Interviewer: The starting design is a 75-residue minibinder against a bacterial glutathione S-transferase family protein.

The target sequence is: MFKIFGTENSRAVRPIWTAEEMELDYELEMMPFPPRVFFKQYLDINMLGTVPYLIDGDIEMTESVAMCQYIAEKYGPTDLIVQPDEVDYPNYLNWLYHADATLTFPQTVVLRYKFQEPGVADGAVEGYSRWFVSRLKLLESSLEGKEFLCSGRFTIADIAVSYAINLAKSLEIHQALKPNIKRWTDNLFQRDAFKKAINYKFEDV

The starting binder is: SQEEEDKVIYQQFMYILNHIFDDLFDEELDFDDIEAVMELIEYIFKAYAKSLERNGLSSKAAKKVYDAIIKRLRQ

How does it sit?

Designer: Helix 1 lies across the target, from E8 and R11 to L111 and S170. The following loop meets target R36, K40 and R112, helix 2 reaches target F115, and helix 3 meets target F38. All three helices contribute nonpolar side chains around target F33. Every structure and binding change here is a computational prediction, not an observation.

Interviewer: What does L73E do in helix 3?

Designer: Predicted binding is much weaker. The leucine rests against target F38, while the glutamate design has no reliable placement. A charged group is probably a poor partner for that nonpolar ring.

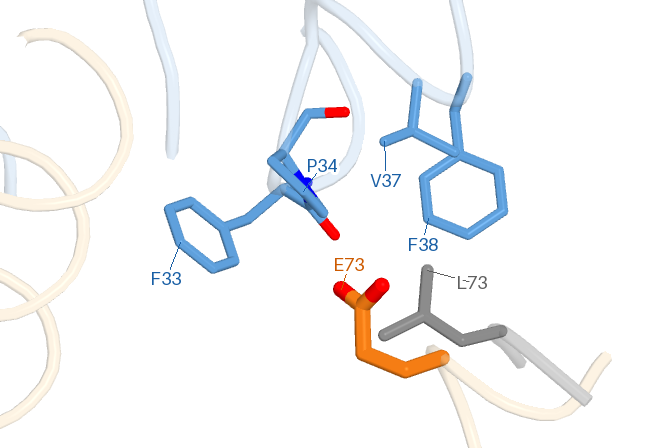
L73E overlaid on the earlier pose, with the old side chain gray, the new one orange, and target F33, P34, V37 and F38 blue. The close-ups each come from a single predicted structure, whose polar contacts are dashed; the description keeps to bonds found in a majority of the models.

Interviewer: And Y10R, in helix 1?

Designer: Predicted binding is essentially unchanged. The tyrosine's hydrogen bond to target E8 becomes a salt bridge, but the arginine also approaches the positive target K201. Those effects may cancel, and the starting design remains the incumbent.

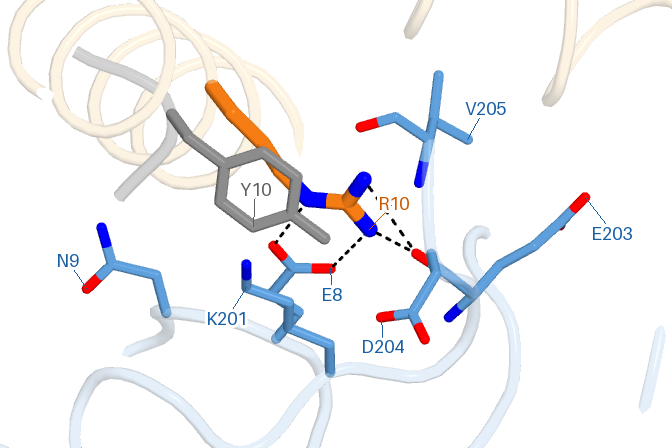
Y10R with target E8, K201, E203 and V205.

Interviewer: What about L17Y in the same helix?

Designer: It is computed to be very unfavorable. The leucine belongs to the cluster around target F33, and with tyrosine the binder's position becomes uncertain. There may be no room for a larger ring with a polar tip.

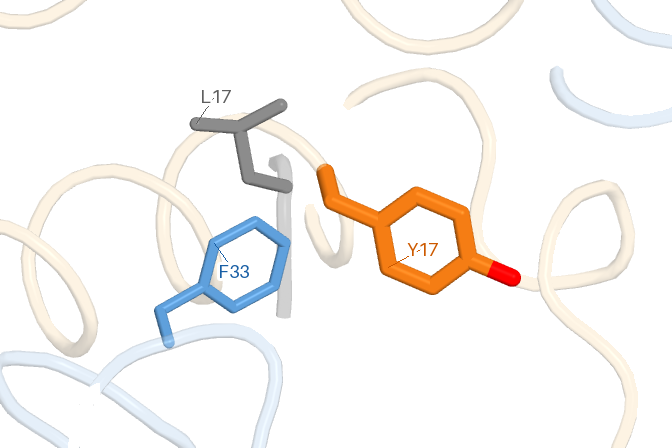
L17Y overlaid on the earlier pose, beside target F33.

Interviewer: How does the neighboring N18D fare?

Designer: Predicted binding is far weaker. The asparagine hydrogen-bonds to target T7 and the backbone of target E8, whereas aspartate yields no dependable complex. It has a similar shape, but adds charge and lacks the amide's hydrogen-bond donor, which this site probably needs.

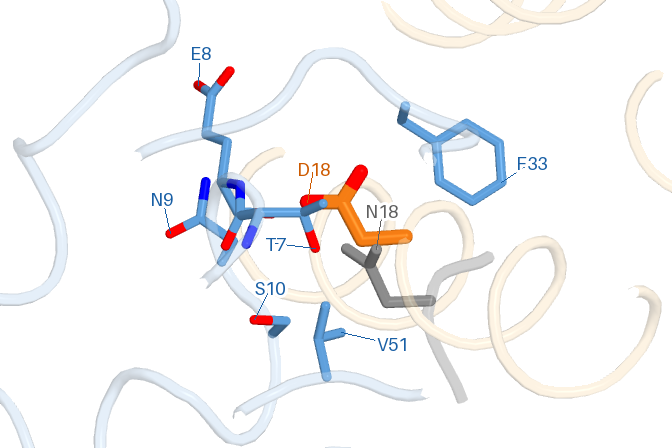
N18D overlaid on the earlier pose, among target T7, E8, S10 and F33.

Interviewer: What happens with Y48Q in helix 2?

Designer: That change is computed to be strongly unfavorable. The tyrosine touches target S170, and the glutamine design cannot be placed with confidence. The ring may supply nonpolar bulk that a flexible amide cannot.

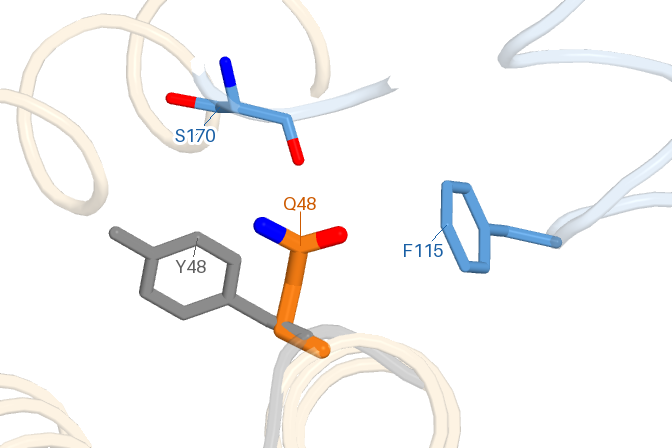
Y48Q overlaid on the earlier pose, with target F115 and S170.

Interviewer: And Q12M, back in helix 1?

Designer: This design has much weaker predicted binding. The glutamine hydrogen-bonds to target N166 and S170. Methionine has similar reach but no amide, which may be why no clear binding arrangement emerges.

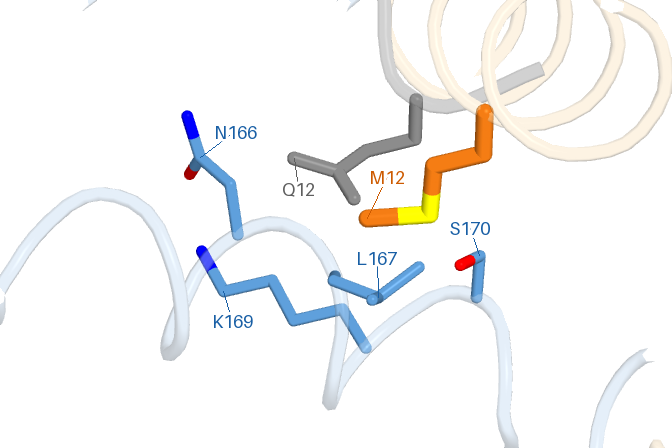
Q12M with target N166, L167, K169 and S170.

Interviewer: What does Y43R do in helix 2?

Designer: Predicted binding is stronger, and this design becomes the incumbent. The tyrosine lies against target P118, while the arginine hydrogen-bonds to the backbone of target Q116. Its long, hydrogen-donating side chain plausibly suits an exposed carbonyl. Binder S51 also gains contact with target F115.

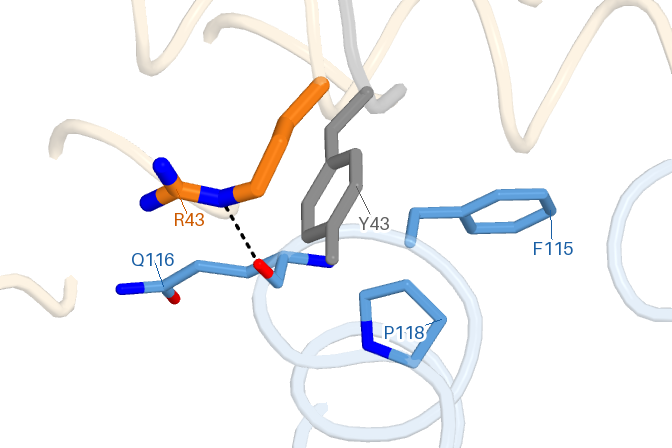
Y43R with target F115, Q116 and P118.

Interviewer: With R43 carried forward, what about Y48H?

Designer: It is computed to be highly unfavorable. In this incumbent the tyrosine leans on target F115, and histidine leaves the pose unresolved. As with glutamine, a smaller, more polar side chain seems insufficient, even an aromatic one.

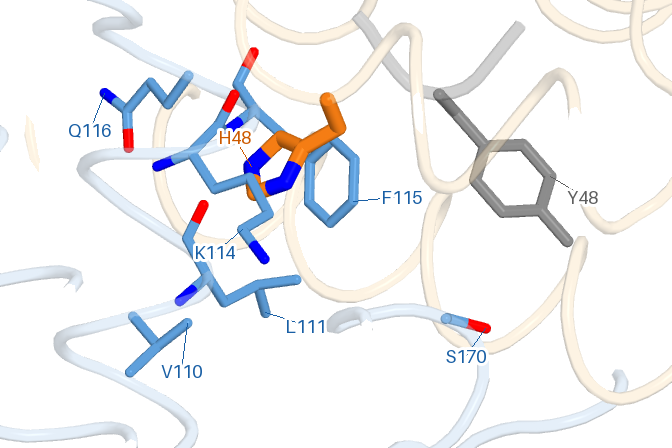
Y48H overlaid on the earlier pose, near target L111, K114, F115 and S170.

Interviewer: How about N18P in helix 1?

Designer: Predicted binding is much weaker. Proline keeps the contact with target F33 but loses the hydrogen bonds to target T7 and E8. Like aspartate, it has no side-chain donor. It may also distort the helix, since binder Q11, M14 and Y15 lose contacts too.

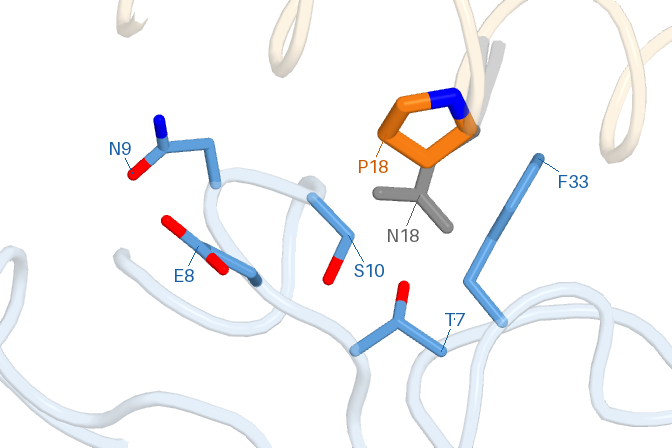
N18P with target T7, E8, S10 and F33.

Interviewer: What comes of D23L, E28S and F31W together, in helix 1 and the loop?

Designer: The combination is computed to be very unfavorable, with no trustworthy pose. In the incumbent, D23 only grazes the target, E28 forms a salt bridge with target R112, and F31 lies against target R36 and V37. Lost charge pairing or added bulk could matter, but no single change can be blamed.

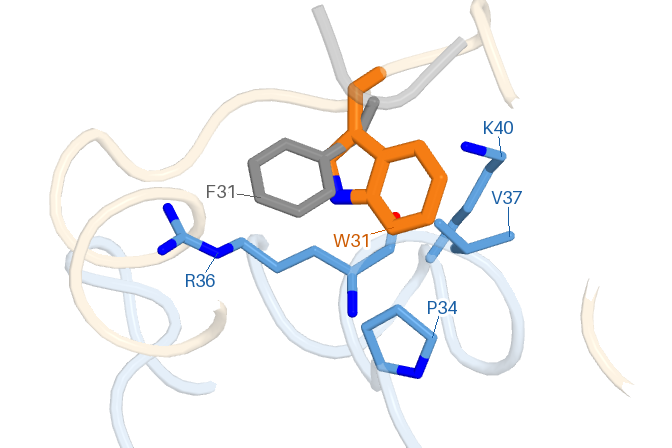
F31W overlaid on the earlier pose, with target P34, R36, V37 and K40.

Interviewer: And R74K, near the end of helix 3?

Designer: Predicted binding is far weaker. The arginine has no persistent contact with the target, and lysine keeps its charge, yet the binder's placement becomes unreliable. The contacts do not explain this result.

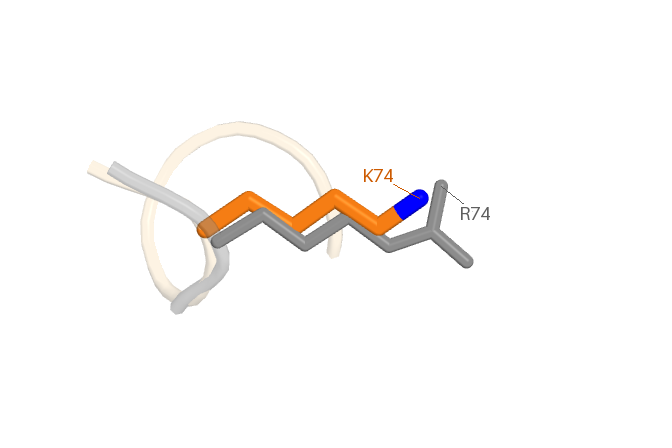
R74K overlaid on the earlier pose, with no target residue close enough to draw.

Interviewer: What about Y15G in helix 1, with S51Q and N55Q in helix 2?

Designer: Together they are computed to be favorable, giving a new incumbent. Glycine gives up the tyrosine's contacts with target S10, Y163, N166 and L167. Binder Q51 trades the serine's contact with target F115 and hydrogen bond to E172 for bonds to target K114 and the S170 backbone. Binder Q55 keeps a hydrogen bond to target E172, and both glutamines rest against that residue. Longer amides may reach this polar patch better, though the credit cannot be divided among the three changes.

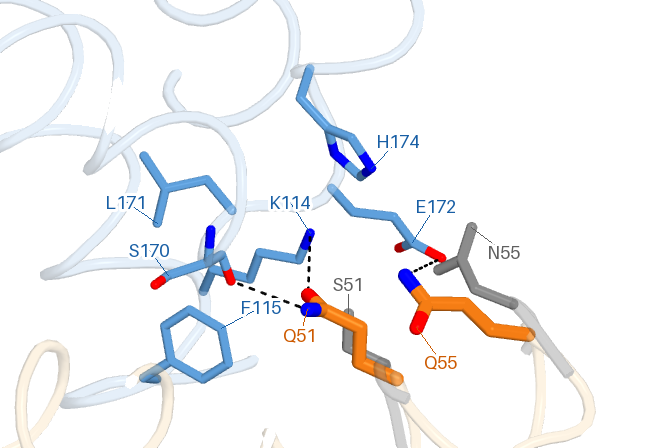
S51Q and N55Q with target K114, F115, S170 and E172.

Interviewer: From that design, what does Q55Y do?

Designer: It makes predicted binding much weaker. Tyrosine still touches target E172 but hydrogen-bonds to target Q175 instead. In helix 1, binder Q11, N18 and H19 lose contacts, so the bulky ring may shift how the binder sits.

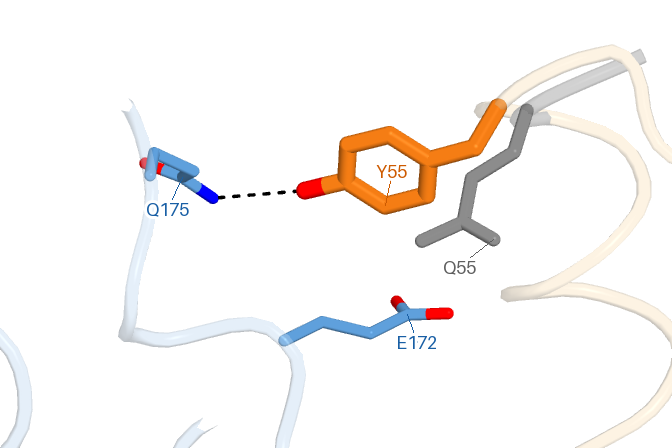
Q55Y with target E172 and Q175.

Interviewer: How do Y10F, L24E and A68T fare, spread across helix 1, the loop and helix 3?

Designer: Predicted binding is weaker. Phenylalanine lacks the tyrosine's hydroxyl and loses hold of target E8. Binder E24 keeps its backbone bond to target R36 and engages target R112 and Q116, while binder E28 loses its bond to that glutamine. The threonine merely brushes target V205. The losses may outweigh the gains, but the changes are not separated.

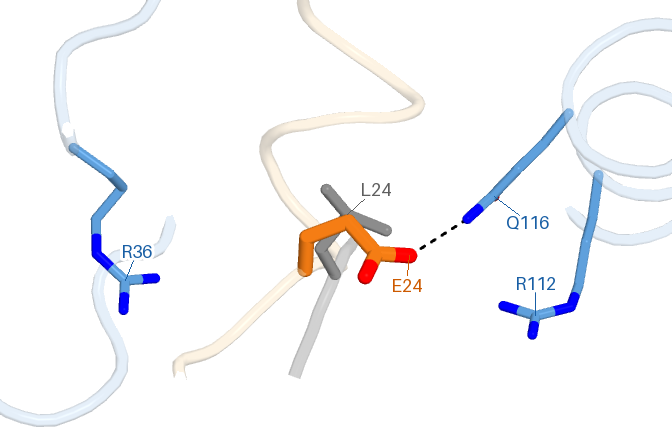
L24E with target R36, R112 and Q116.

Interviewer: And D22N in helix 1, with Y48F and Q55E in helix 2?

Designer: The set is computed to be about neutral, so the incumbent stays. Binder N22 gives up a salt bridge with target R11 and gains a hydrogen bond to target T7, while binder E55 puts like charge beside target E172. Binder F48 still meets target F115, suggesting that a large nonpolar ring matters more there than the hydroxyl, although opposing effects could be hidden.

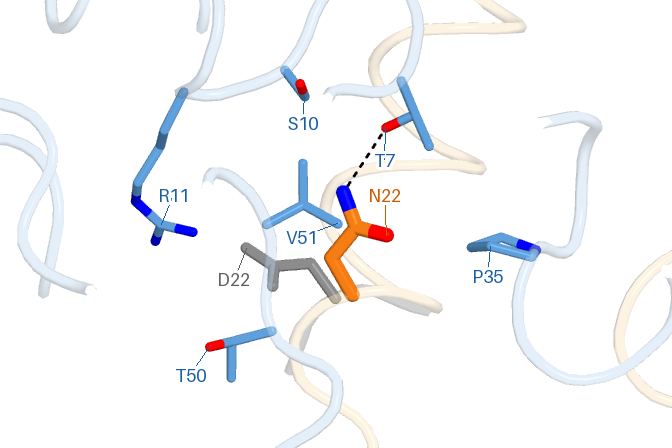
D22N with target T7, R11, T50 and V51.

Interviewer: What does G15S do in helix 1?

Designer: Predicted binding stays about level, and the incumbent keeps its glycine. Serine turns a faint contact with target N9 into a hydrogen bond to its backbone. Binder Q11 meanwhile loses its bonds to target N9 and N199, which may offset the gain.

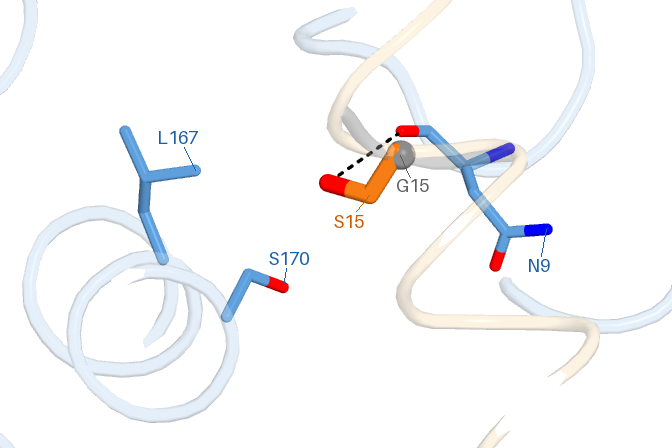
G15S with target N9, L167 and S170.

Interviewer: What about Q11N in helix 1, with F31H and D32N in the loop?

Designer: There is little difference in predicted binding, and none is carried forward. The shorter N11 retains the backbone bond to target N9 but loses target N199. Histidine preserves contact with target R36 and V37, and binder N32 replaces a salt bridge to target K40 with a hydrogen bond. Keeping most partners may be enough.

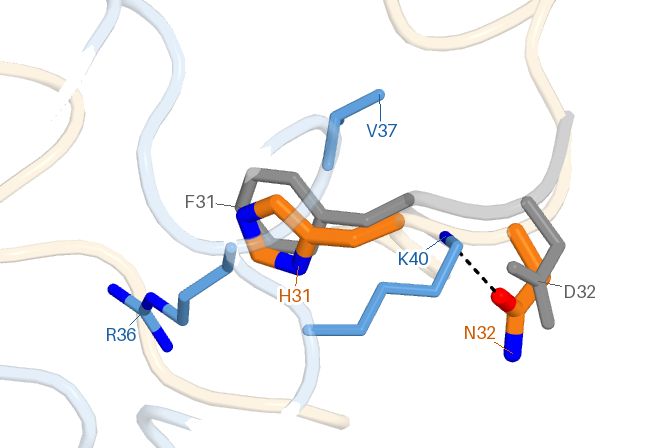
F31H and D32N with target R36, V37 and K40.

Interviewer: And L40V in helix 2?

Designer: It is computed to be roughly neutral, leaving the incumbent in place. Leucine sits against target Q116, which the shorter valine scarcely reaches, so that contact probably contributes little.

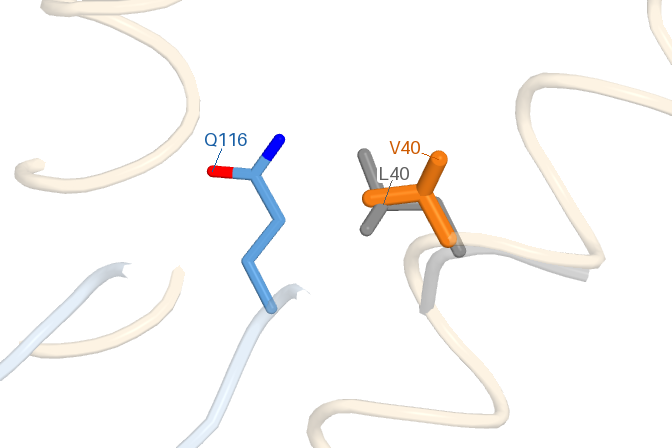
L40V with target Q116.

Interviewer: Which design ranks best overall?

Designer: The one carrying Y15G, Y43R, S51Q and N55Q. Its predicted binding is much stronger than the starting design's, and its interface is modelled with confidence.

Its sequence is: SQEEEDKVIYQQFMGILNHIFDDLFDEELDFDDIEAVMELIERIFKAYAKQLERQGLSSKAAKKVYDAIIKRLRQ

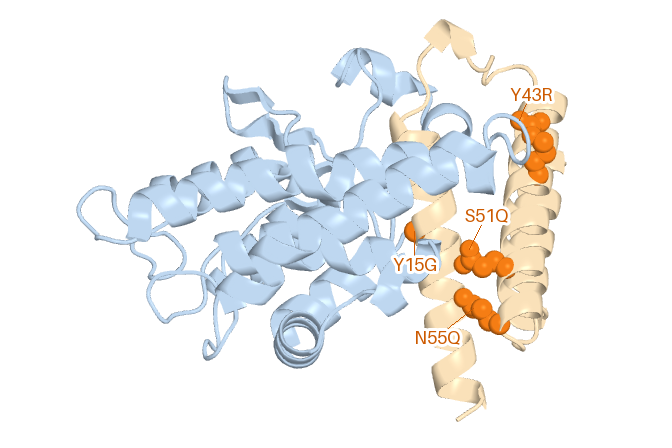
The whole final complex, with the target pale blue, the binder pale orange and the side chains that differ from the start as orange spheres.

Interviewer: What does this target want from a binder?

Designer: The predictions favor nonpolar side chains against the target's phenylalanines: binder L17 at F33, binder L73 at F38, and tyrosine, or perhaps phenylalanine, at binder position 48 against F115. They also favor well-placed hydrogen bonding, with binder N18 at target T7 and E8, and binder R43 at the target Q116 backbone. Glutamine is preferred to methionine at binder position 12. Glutamines at 51 and 55, near target K114 and E172, are favored as a set with glycine at 15.

Binder positions 10, 15 and 40 allow some variation, as do 11, 22, 31 and 32 within the combinations tried. The predictions argue against negative charge at 18 or 73, proline at 18, tyrosine at 17 or 55, and smaller polar residues at 48. They also favor keeping binder R74, for reasons the interface does not reveal.